# Reading a nanobody interface on a peroxiredoxin

Target, a glutathione-dependent peroxiredoxin from Rhodospirillales: MRGRGDKVPEVTFRLRCDGQWLEKSSAELFQGRTVVVFAVPGAFSSACSGRHLPGYVALARNIKRMGIDEIFCIAVNDAFVMNAWARDQGVEDEVTLLPDGNGDFTRAMGMLVDKSRLGFGQRSWRYSMVVRDGVIARIFVEDRDGGEDPFAVSDAITLLDHLDEEAAVAAAG

Starting nanobody (VHH): QVQLVESGGGLVQAEGSLRLSCLVSGDTSNWYFMGWYRQAPGKQREFVARILSDMRIRYADSVRGRFTISKDNSKKTLYLQMGSLQPEDTAVYYCRLLVFHGYWGQGTQVTVSS

The predicted pose of the binder on its target:
């Protein structure tokens, strides 16, 4: 699947903003920018709502101080669900929720998984990544052998730890 | 205000051991990680070891199995137990702490003679 050194998939996301549909291409989201992406199995689910999204919201300022322009949360959910989830979680500008309701980005990343056993249908595997000018600089994928929904390496603290290590090494000279 | 003071560096023979200490003062109640970096002359500063706030521990490959990081909350001290030291471990060792801001100590010199 896609990993370090690969380009992110070229897709179009359909967002719902202020009662209007808005399309955002991968180029608009990723070109010329350094961004963090984290992907969750779905809006409103317990680990996503209780740990993953809150962690990135809490650390958003620290992460952005490290040279990150934006933090994106991707889920295989439509824009209405993602907007309701943002309101439920009290997210403002810390994290931008990107609805991948058709799974185009997730499938092209190689992260689409069958969650039918839980009644969820097709969803994203849990991962995080740093993307520089559309190229994956680092990716943290949860262990496929770690059970139904492992959550050990894609959290915000692990991501910030990686960014801090890069900065500490680069500053030394 | 957070301050970090390293101690315990010095001259040691190859295969020897040394224990570094980092005394942490100030408000660290919301810390994210604590760790050690090192910088040898003419080289980039490199990661050595780190404890994350959820108690996960990470080591650089070059020190795994030889160094042990730990902390003593009652003494507000971070430790690096260094064993099986080699001349390549010669460097200034820095304590690092991240709360909202990142903090560095002034460093402690470790010199490993052959």
């Amino acid at each position: 699947m896609r990993g370090r050194g690969d380009k992110v998939p070229e897709v179009t996301f359909r967002l719902r903003c202020d009662g209007q549909w808005l399309e955002k291409s991968s180029a608009e989201l990723f070109q010329g920018r350094t961004v963090v992406v984290f992907a969750v199995p779905g809006a409103f689910s317990s680990a996503c709502s209780g740990r993953h999204l809150p962690g990135y919201v809490a650390l958003a300022r620290n992460i952005k101080r490290m040279g990150i322009d934006e933090i994106f949360c991707i889920a295989v959910n439509d824009a209405f669900v993602m907007n309701a989830w943002a309101r439920d979680q009290g997210v403002e500008d810390e994290v931008t929720l990107l609805p991948d309701g058709n799974g185009d980005f997730t499938r092209a990343m190689g992260m689409l998984v069958d969650k039918s056993r839980l009644g969820f249908g097709q969803r994203s595997w849990r991962y995080s990544m740093v993307v520089r000018d559309g190229v994956i600089a680092r990716i943290f994928v949860e262990d496929r052998d770690g059970g139904e929904d492992p959550f050990a390496v894609s959290d915000a603290i692990t991501l910030l730890d990686h960014l801090d290590e890069e900065a500490a090494v680069a500053a030394a000279g | 205000q957070v301050q970090l003071v390293e101690s315990g560096g010095g001259l040691v023979q190859a295969e020897g051991s040394l224990r570094l200490s980092c005394l942490v003062s100030g408000d660290t109640s919301n810390w994210y990680f604590m760790g050690w970096y090192r910088q040898a002359p003419g080289k980039q500063r490199e990661f050595v070891a780190r404890i994350l706030s959820d108690m996960r521990i990470r080591y650089a490959d070059s020190v795994r199995g030889r160094f042990t990081i730990s902390k003593d909350n009652s003494k507000k001290t971070l430790y690096l137990q260094m064993g099986s030291l080699q001349p390549e471990d010669t460097a200034v060792y820095y304590c690092r702490l991240l709360v909202f801001h990142g903090y560095w100590g002034q460093g402690t010199q470790v010199t490993v003679s052959s």

The site is mostly helical. One target stretch presents Leu59, Asn62 and Arg65. Another places hydrophobic Ile157, Leu160 and Ala168 among acidic Asp155, Asp161, Asp164 and Glu165.

All structures and outcomes here come from computation, not experiment. Numbering is sequential along each chain, not by an antibody scheme. Each variant is built on and compared with the template, the best design so far.

## CDR2, CDR1 and the helical face

Problem: What does R56S do in CDR2?

Solution: The variant ranks far worse and is dropped. Binder Arg56 forms a salt bridge with target Asp155 and hydrogen bonds to Thr158 and the Ala152 backbone. Serine yields no reliable pose, plausibly because it lacks both the reach and the charge.

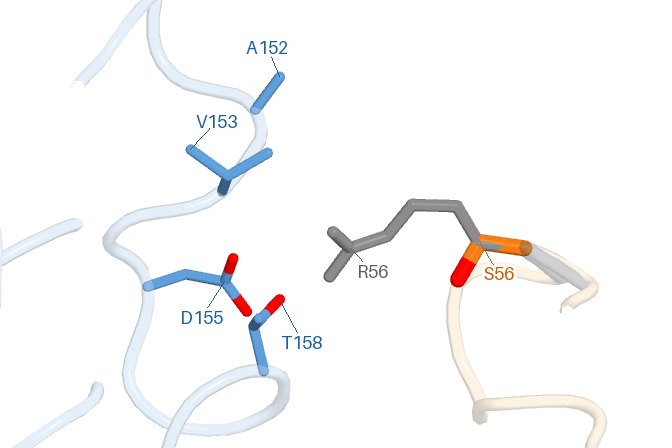
R56S overlaid on the template's pose near target Ala152, Asp155 and Thr158, with the old side chain gray, the new one orange and target residues blue. In every panel, a dashed line is a polar contact in that particular model; the text goes by what most predictions agree on, which may be fewer bonds.

Problem: How does Y32D/L98G, spanning CDR1 and CDR3, fare?

Solution: It scores about level, so the template stays. Binder Tyr32 rests against target Leu59 and Asn62, and binder Leu98 against target Leu160. The aspartate finds no lasting contact, and the glycine only grazes target Asp164. The losses cost surprisingly little, though one swap could mask the other.

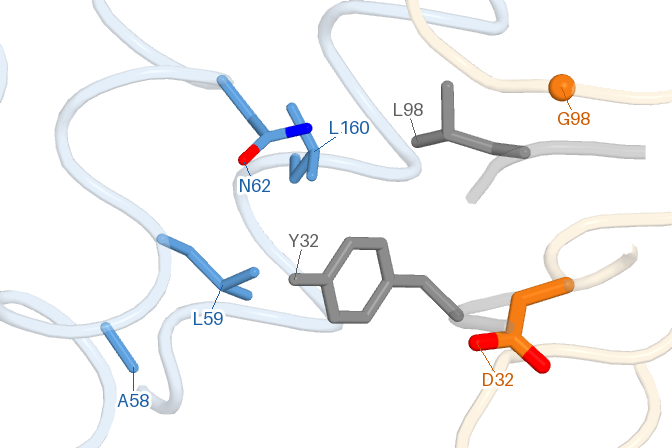
Y32D/L98G beside target Leu59, Asn62 and Leu160.

Problem: What follows from L52T in CDR2?

Solution: The modelled interface improves, making this the template. Binder Leu52 touches target Ile157 and Asp161, whereas threonine keeps only Ile157. Binder Arg50 loses its salt bridge to target Asp164, but binder Asp54 no longer lies close to the like charge of target Asp155. That relief may contribute.

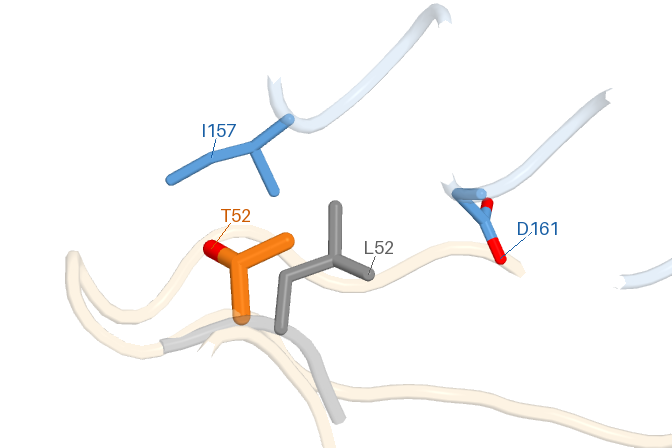
L52T beside target Ile157 and Asp161.

Problem: Where does Y32N in CDR1 rank?

Solution: It ranks better and is carried forward. The tyrosine's packing on target Leu59 gives way to light contacts with Leu59, Asn62, Ile157 and Leu160. A backbone hydrogen bond to target Asn62 also shifts from binder Phe100 to Val99. A smaller, neutral side chain may let the loops settle differently.

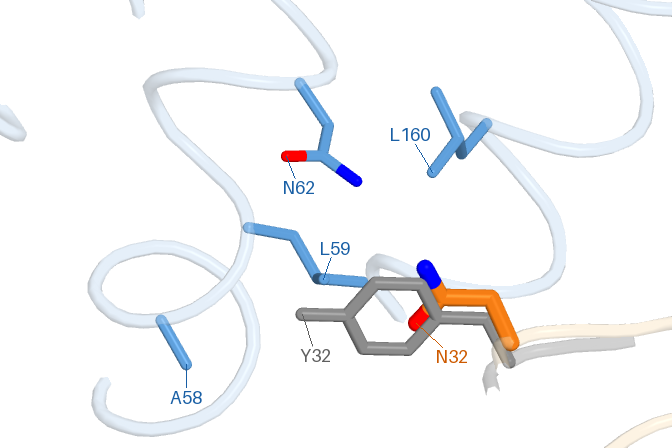
Y32N beside target Leu59, Asn62 and Leu160.

Problem: What happens with T52I in CDR2?

Solution: Predicted affinity decreases sharply, and Thr52 stays. Threonine sits against target Ile157, but with isoleucine the complex cannot be placed with confidence. Since leucine also trails threonine, this spot seems to prefer something small and partly polar, although the contacts do not explain why isoleucine fares so poorly.

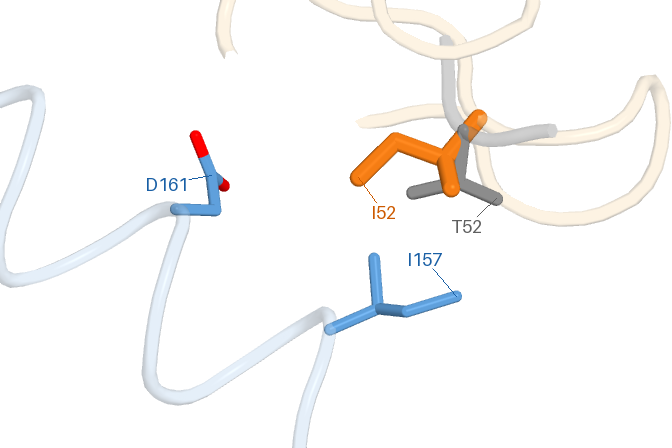
T52I overlaid on the template's pose near target Ile157 and Asp161.

## The CDR3 and CDR2 edges

Problem: How does CDR3 respond to V99D?

Solution: The variant scores below the template and is set aside. Both valine and aspartate hydrogen-bond to target Asn62 through their backbone, so no lost bond accounts for this. Adding a charge without a partner may be the cost.

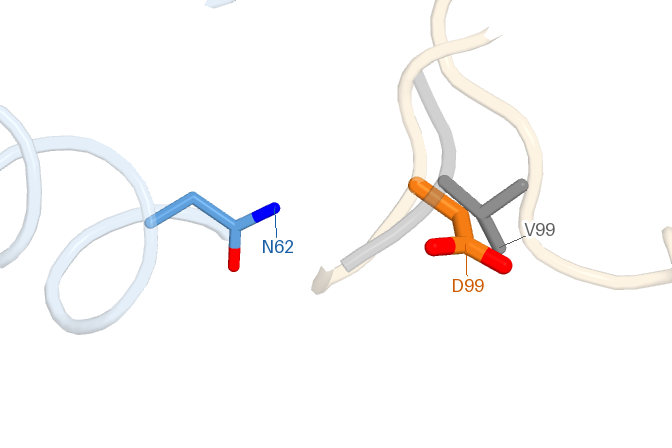
V99D beside target Asn62.

Problem: What does R56Y bring to CDR2?

Solution: The modelled interface deteriorates badly, so Arg56 remains. Its links to target Ala152, Asp155 and Thr158 give way to an uncertain pose. Tyrosine is large and can hydrogen-bond, yet it fares like serine, which points to arginine's charge and geometry.

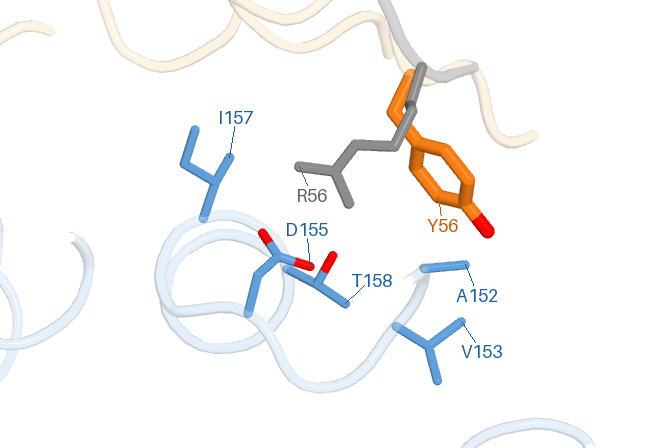
R56Y overlaid on the template's pose near target Ala152, Asp155 and Thr158.

Problem: What is the effect of F100Y in CDR3?

Solution: Predicted affinity is essentially unchanged, and the template stands. Binder Phe100 lies against target Arg61, Asn62 and Arg65, with a backbone hydrogen bond to Arg65. Tyrosine keeps the packing on both arginines and hydrogen-bonds to Arg65 and, through its backbone, Asn62. The two rings appear interchangeable.

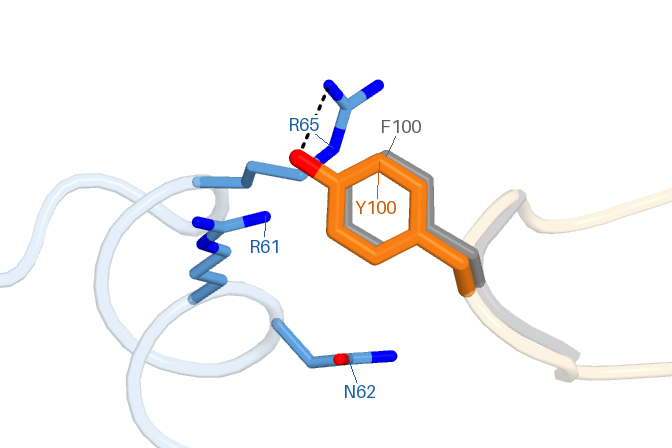
F100Y beside target Arg61, Asn62 and Arg65.

## CDR1 and the surface around target Leu160

Problem: How does N32E compare?

Solution: It ranks far worse and is discarded. Binder Asn32 brushes target Leu59, Asn62, Ile157 and Leu160, while glutamate leaves the binding mode unresolved. A charge may sit poorly on this largely hydrophobic patch. However, aspartate was tolerated alongside L98G, so length or context probably matters too.

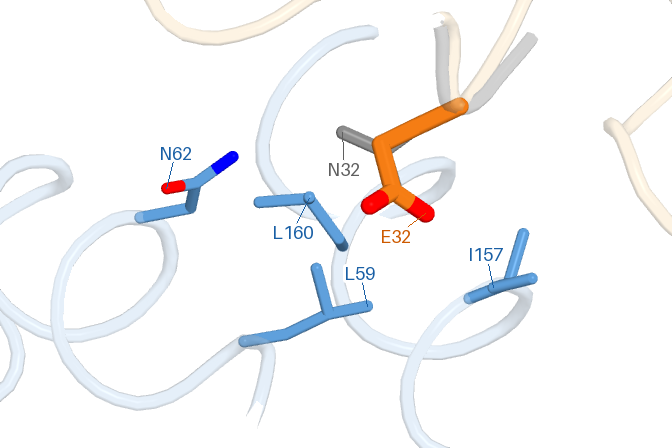
N32E overlaid on the template's pose near target Leu59, Asn62, Ile157 and Leu160.

Problem: And next door, what about F33E?

Solution: Predicted affinity is much lower, so Phe33 is retained. Its ring covers target Leu160, Asp161 and Asp164, and no dependable pose emerges with glutamate. Repulsion from the two aspartates is a likely reason.

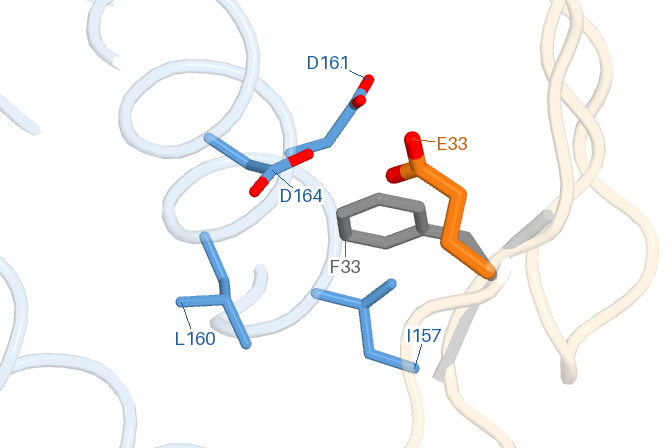
F33E overlaid on the template's pose near target Leu160, Asp161 and Asp164.

## CDR3, from target Asp164 to Arg65

Problem: What comes of R96V/F100M?

Solution: The pair scores far below the template and is not kept. Binder Arg96 forms a salt bridge with target Asp164, and binder Phe100 lies on target Arg61, Asn62 and Arg65. Both the charge and the ring go, and the pose becomes uncertain. Neither swap can be blamed individually.

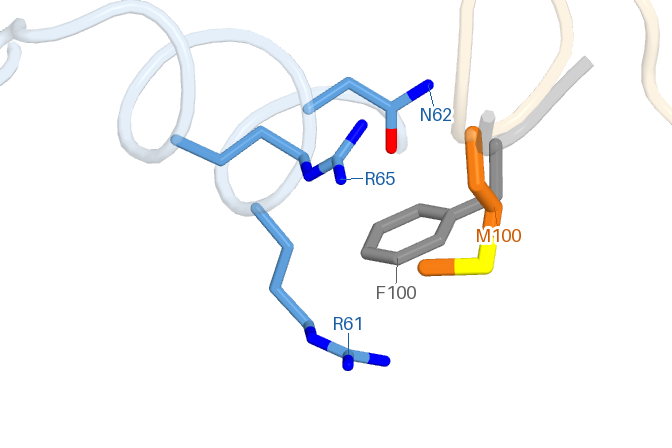
F100M, from R96V/F100M, overlaid on the template's pose near target Arg61, Asn62 and Arg65.

Problem: How does H101G change things?

Solution: The modelled interface deteriorates greatly, and His101 stays. Histidine hydrogen-bonds to target Arg65, which glycine hardly reaches, and binder Phe100 loses its packing on target Asn62. The missing bond and a more flexible loop may both contribute.

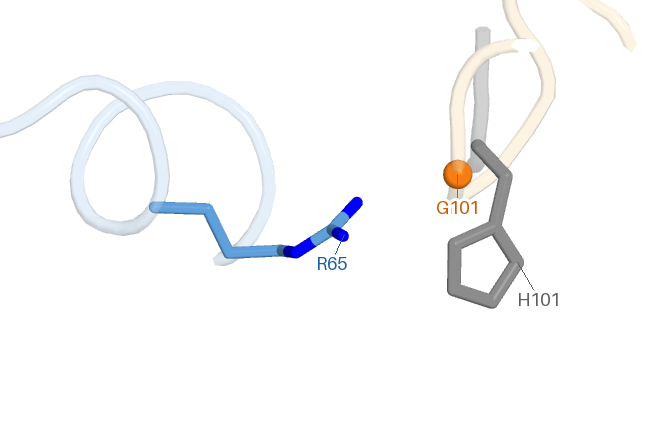
H101G beside target Arg65.

Problem: Where does F100S land?

Solution: It ranks far worse, leaving the template in place. The ring's contacts with target Arg61, Asn62 and Arg65 are replaced by no trustworthy pose. Small, neutral serine perhaps offers the arginines too little in exchange.

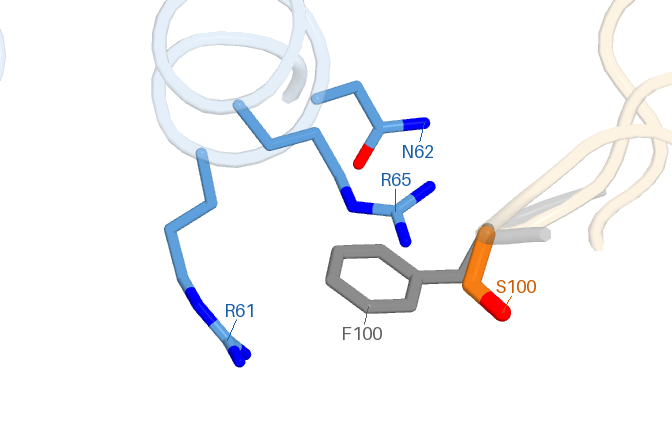
F100S overlaid on the template's pose near target Arg61, Asn62 and Arg65.

## CDR1 and CDR3 across both helices

Problem: What does F33M do in CDR1?

Solution: Predicted affinity increases, and the variant becomes the template. Where phenylalanine packs against target Leu160, Asp161 and Asp164, methionine only skims the aspartates. Binder Asn32 now packs on target Leu160, and binder Asp54 on target Ile157, despite again nearing target Asp155. A flexible, uncharged side chain may give its neighbours room.

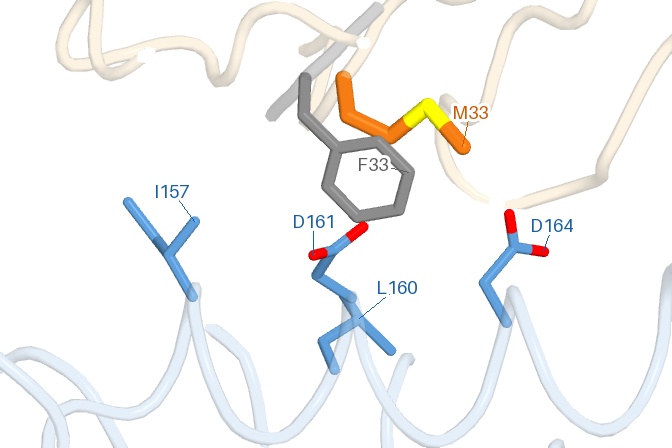
F33M beside target Ile157, Leu160, Asp161 and Asp164.

Problem: What results from M34I/F100D, in CDR1 and CDR3?

Solution: It scores above the template, and both swaps are kept. Binder position 34 has no persistent target contact before or after. Asp100 trades the ring's packing for faint contact with target Asn62 and Arg65, while binder Leu98 gains target Met66. Unlike serine, aspartate could complement the nearby arginines, but no salt bridge appears and neither swap is tested alone.

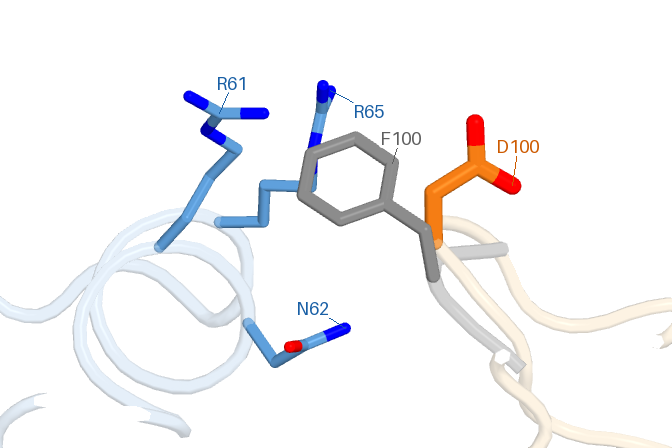
F100D, from M34I/F100D, beside target Arg61, Asn62 and Arg65.

## What the target wants

The best design overall carries Y32N/F33M/M34I/L52T/F100D. It ranks far better than the start, with a confidently predicted interface.

Final nanobody: QVQLVESGGGLVQAEGSLRLSCLVSGDTSNWNMIGWYRQAPGKQREFVARITSDMRIRYADSVRGRFTISKDNSKKTLYLQMGSLQPEDTAVYYCRLLVDHGYWGQGTQVTVSS

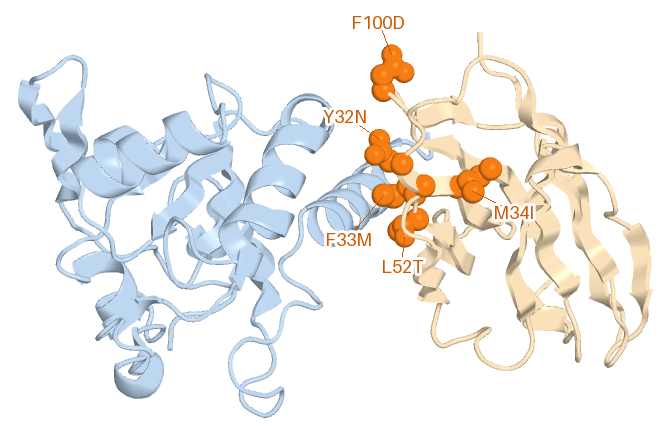
The whole final complex, with the target pale blue, the binder pale orange and side chains that differ from the start as orange spheres.

The predictions favor positive charge facing the target's acids. Binder Arg56, paired with target Asp155 and Thr158, is the clearest case. Binder Arg50, Arg58 and Arg96 form salt bridges to target Asp161, Glu165 and Asp164, though none is tested alone.

Near target Ile157 and Leu160, they favor modest, uncharged binder side chains: asparagine at 32, threonine at 52 and methionine at 33, which in the final model packs on target Leu160, Asp161 and Asp164. Binder Leu98 adds hydrophobic contact with target Met66 and Leu160, while framework Tyr37 and Trp104 cover target Ala168.

Toward target Asn62 and Arg65, the binder does best keeping Val99 and His101, although the histidine makes no steady contact in the final model. Its position 100 accepts an aromatic ring, or aspartate together with Ile34.

The binder swaps to avoid, by these predictions, are serine or tyrosine at 56, glutamate at 32 or 33, isoleucine at 52, aspartate at 99, serine at 100, glycine at 101 and the pair R96V/F100M.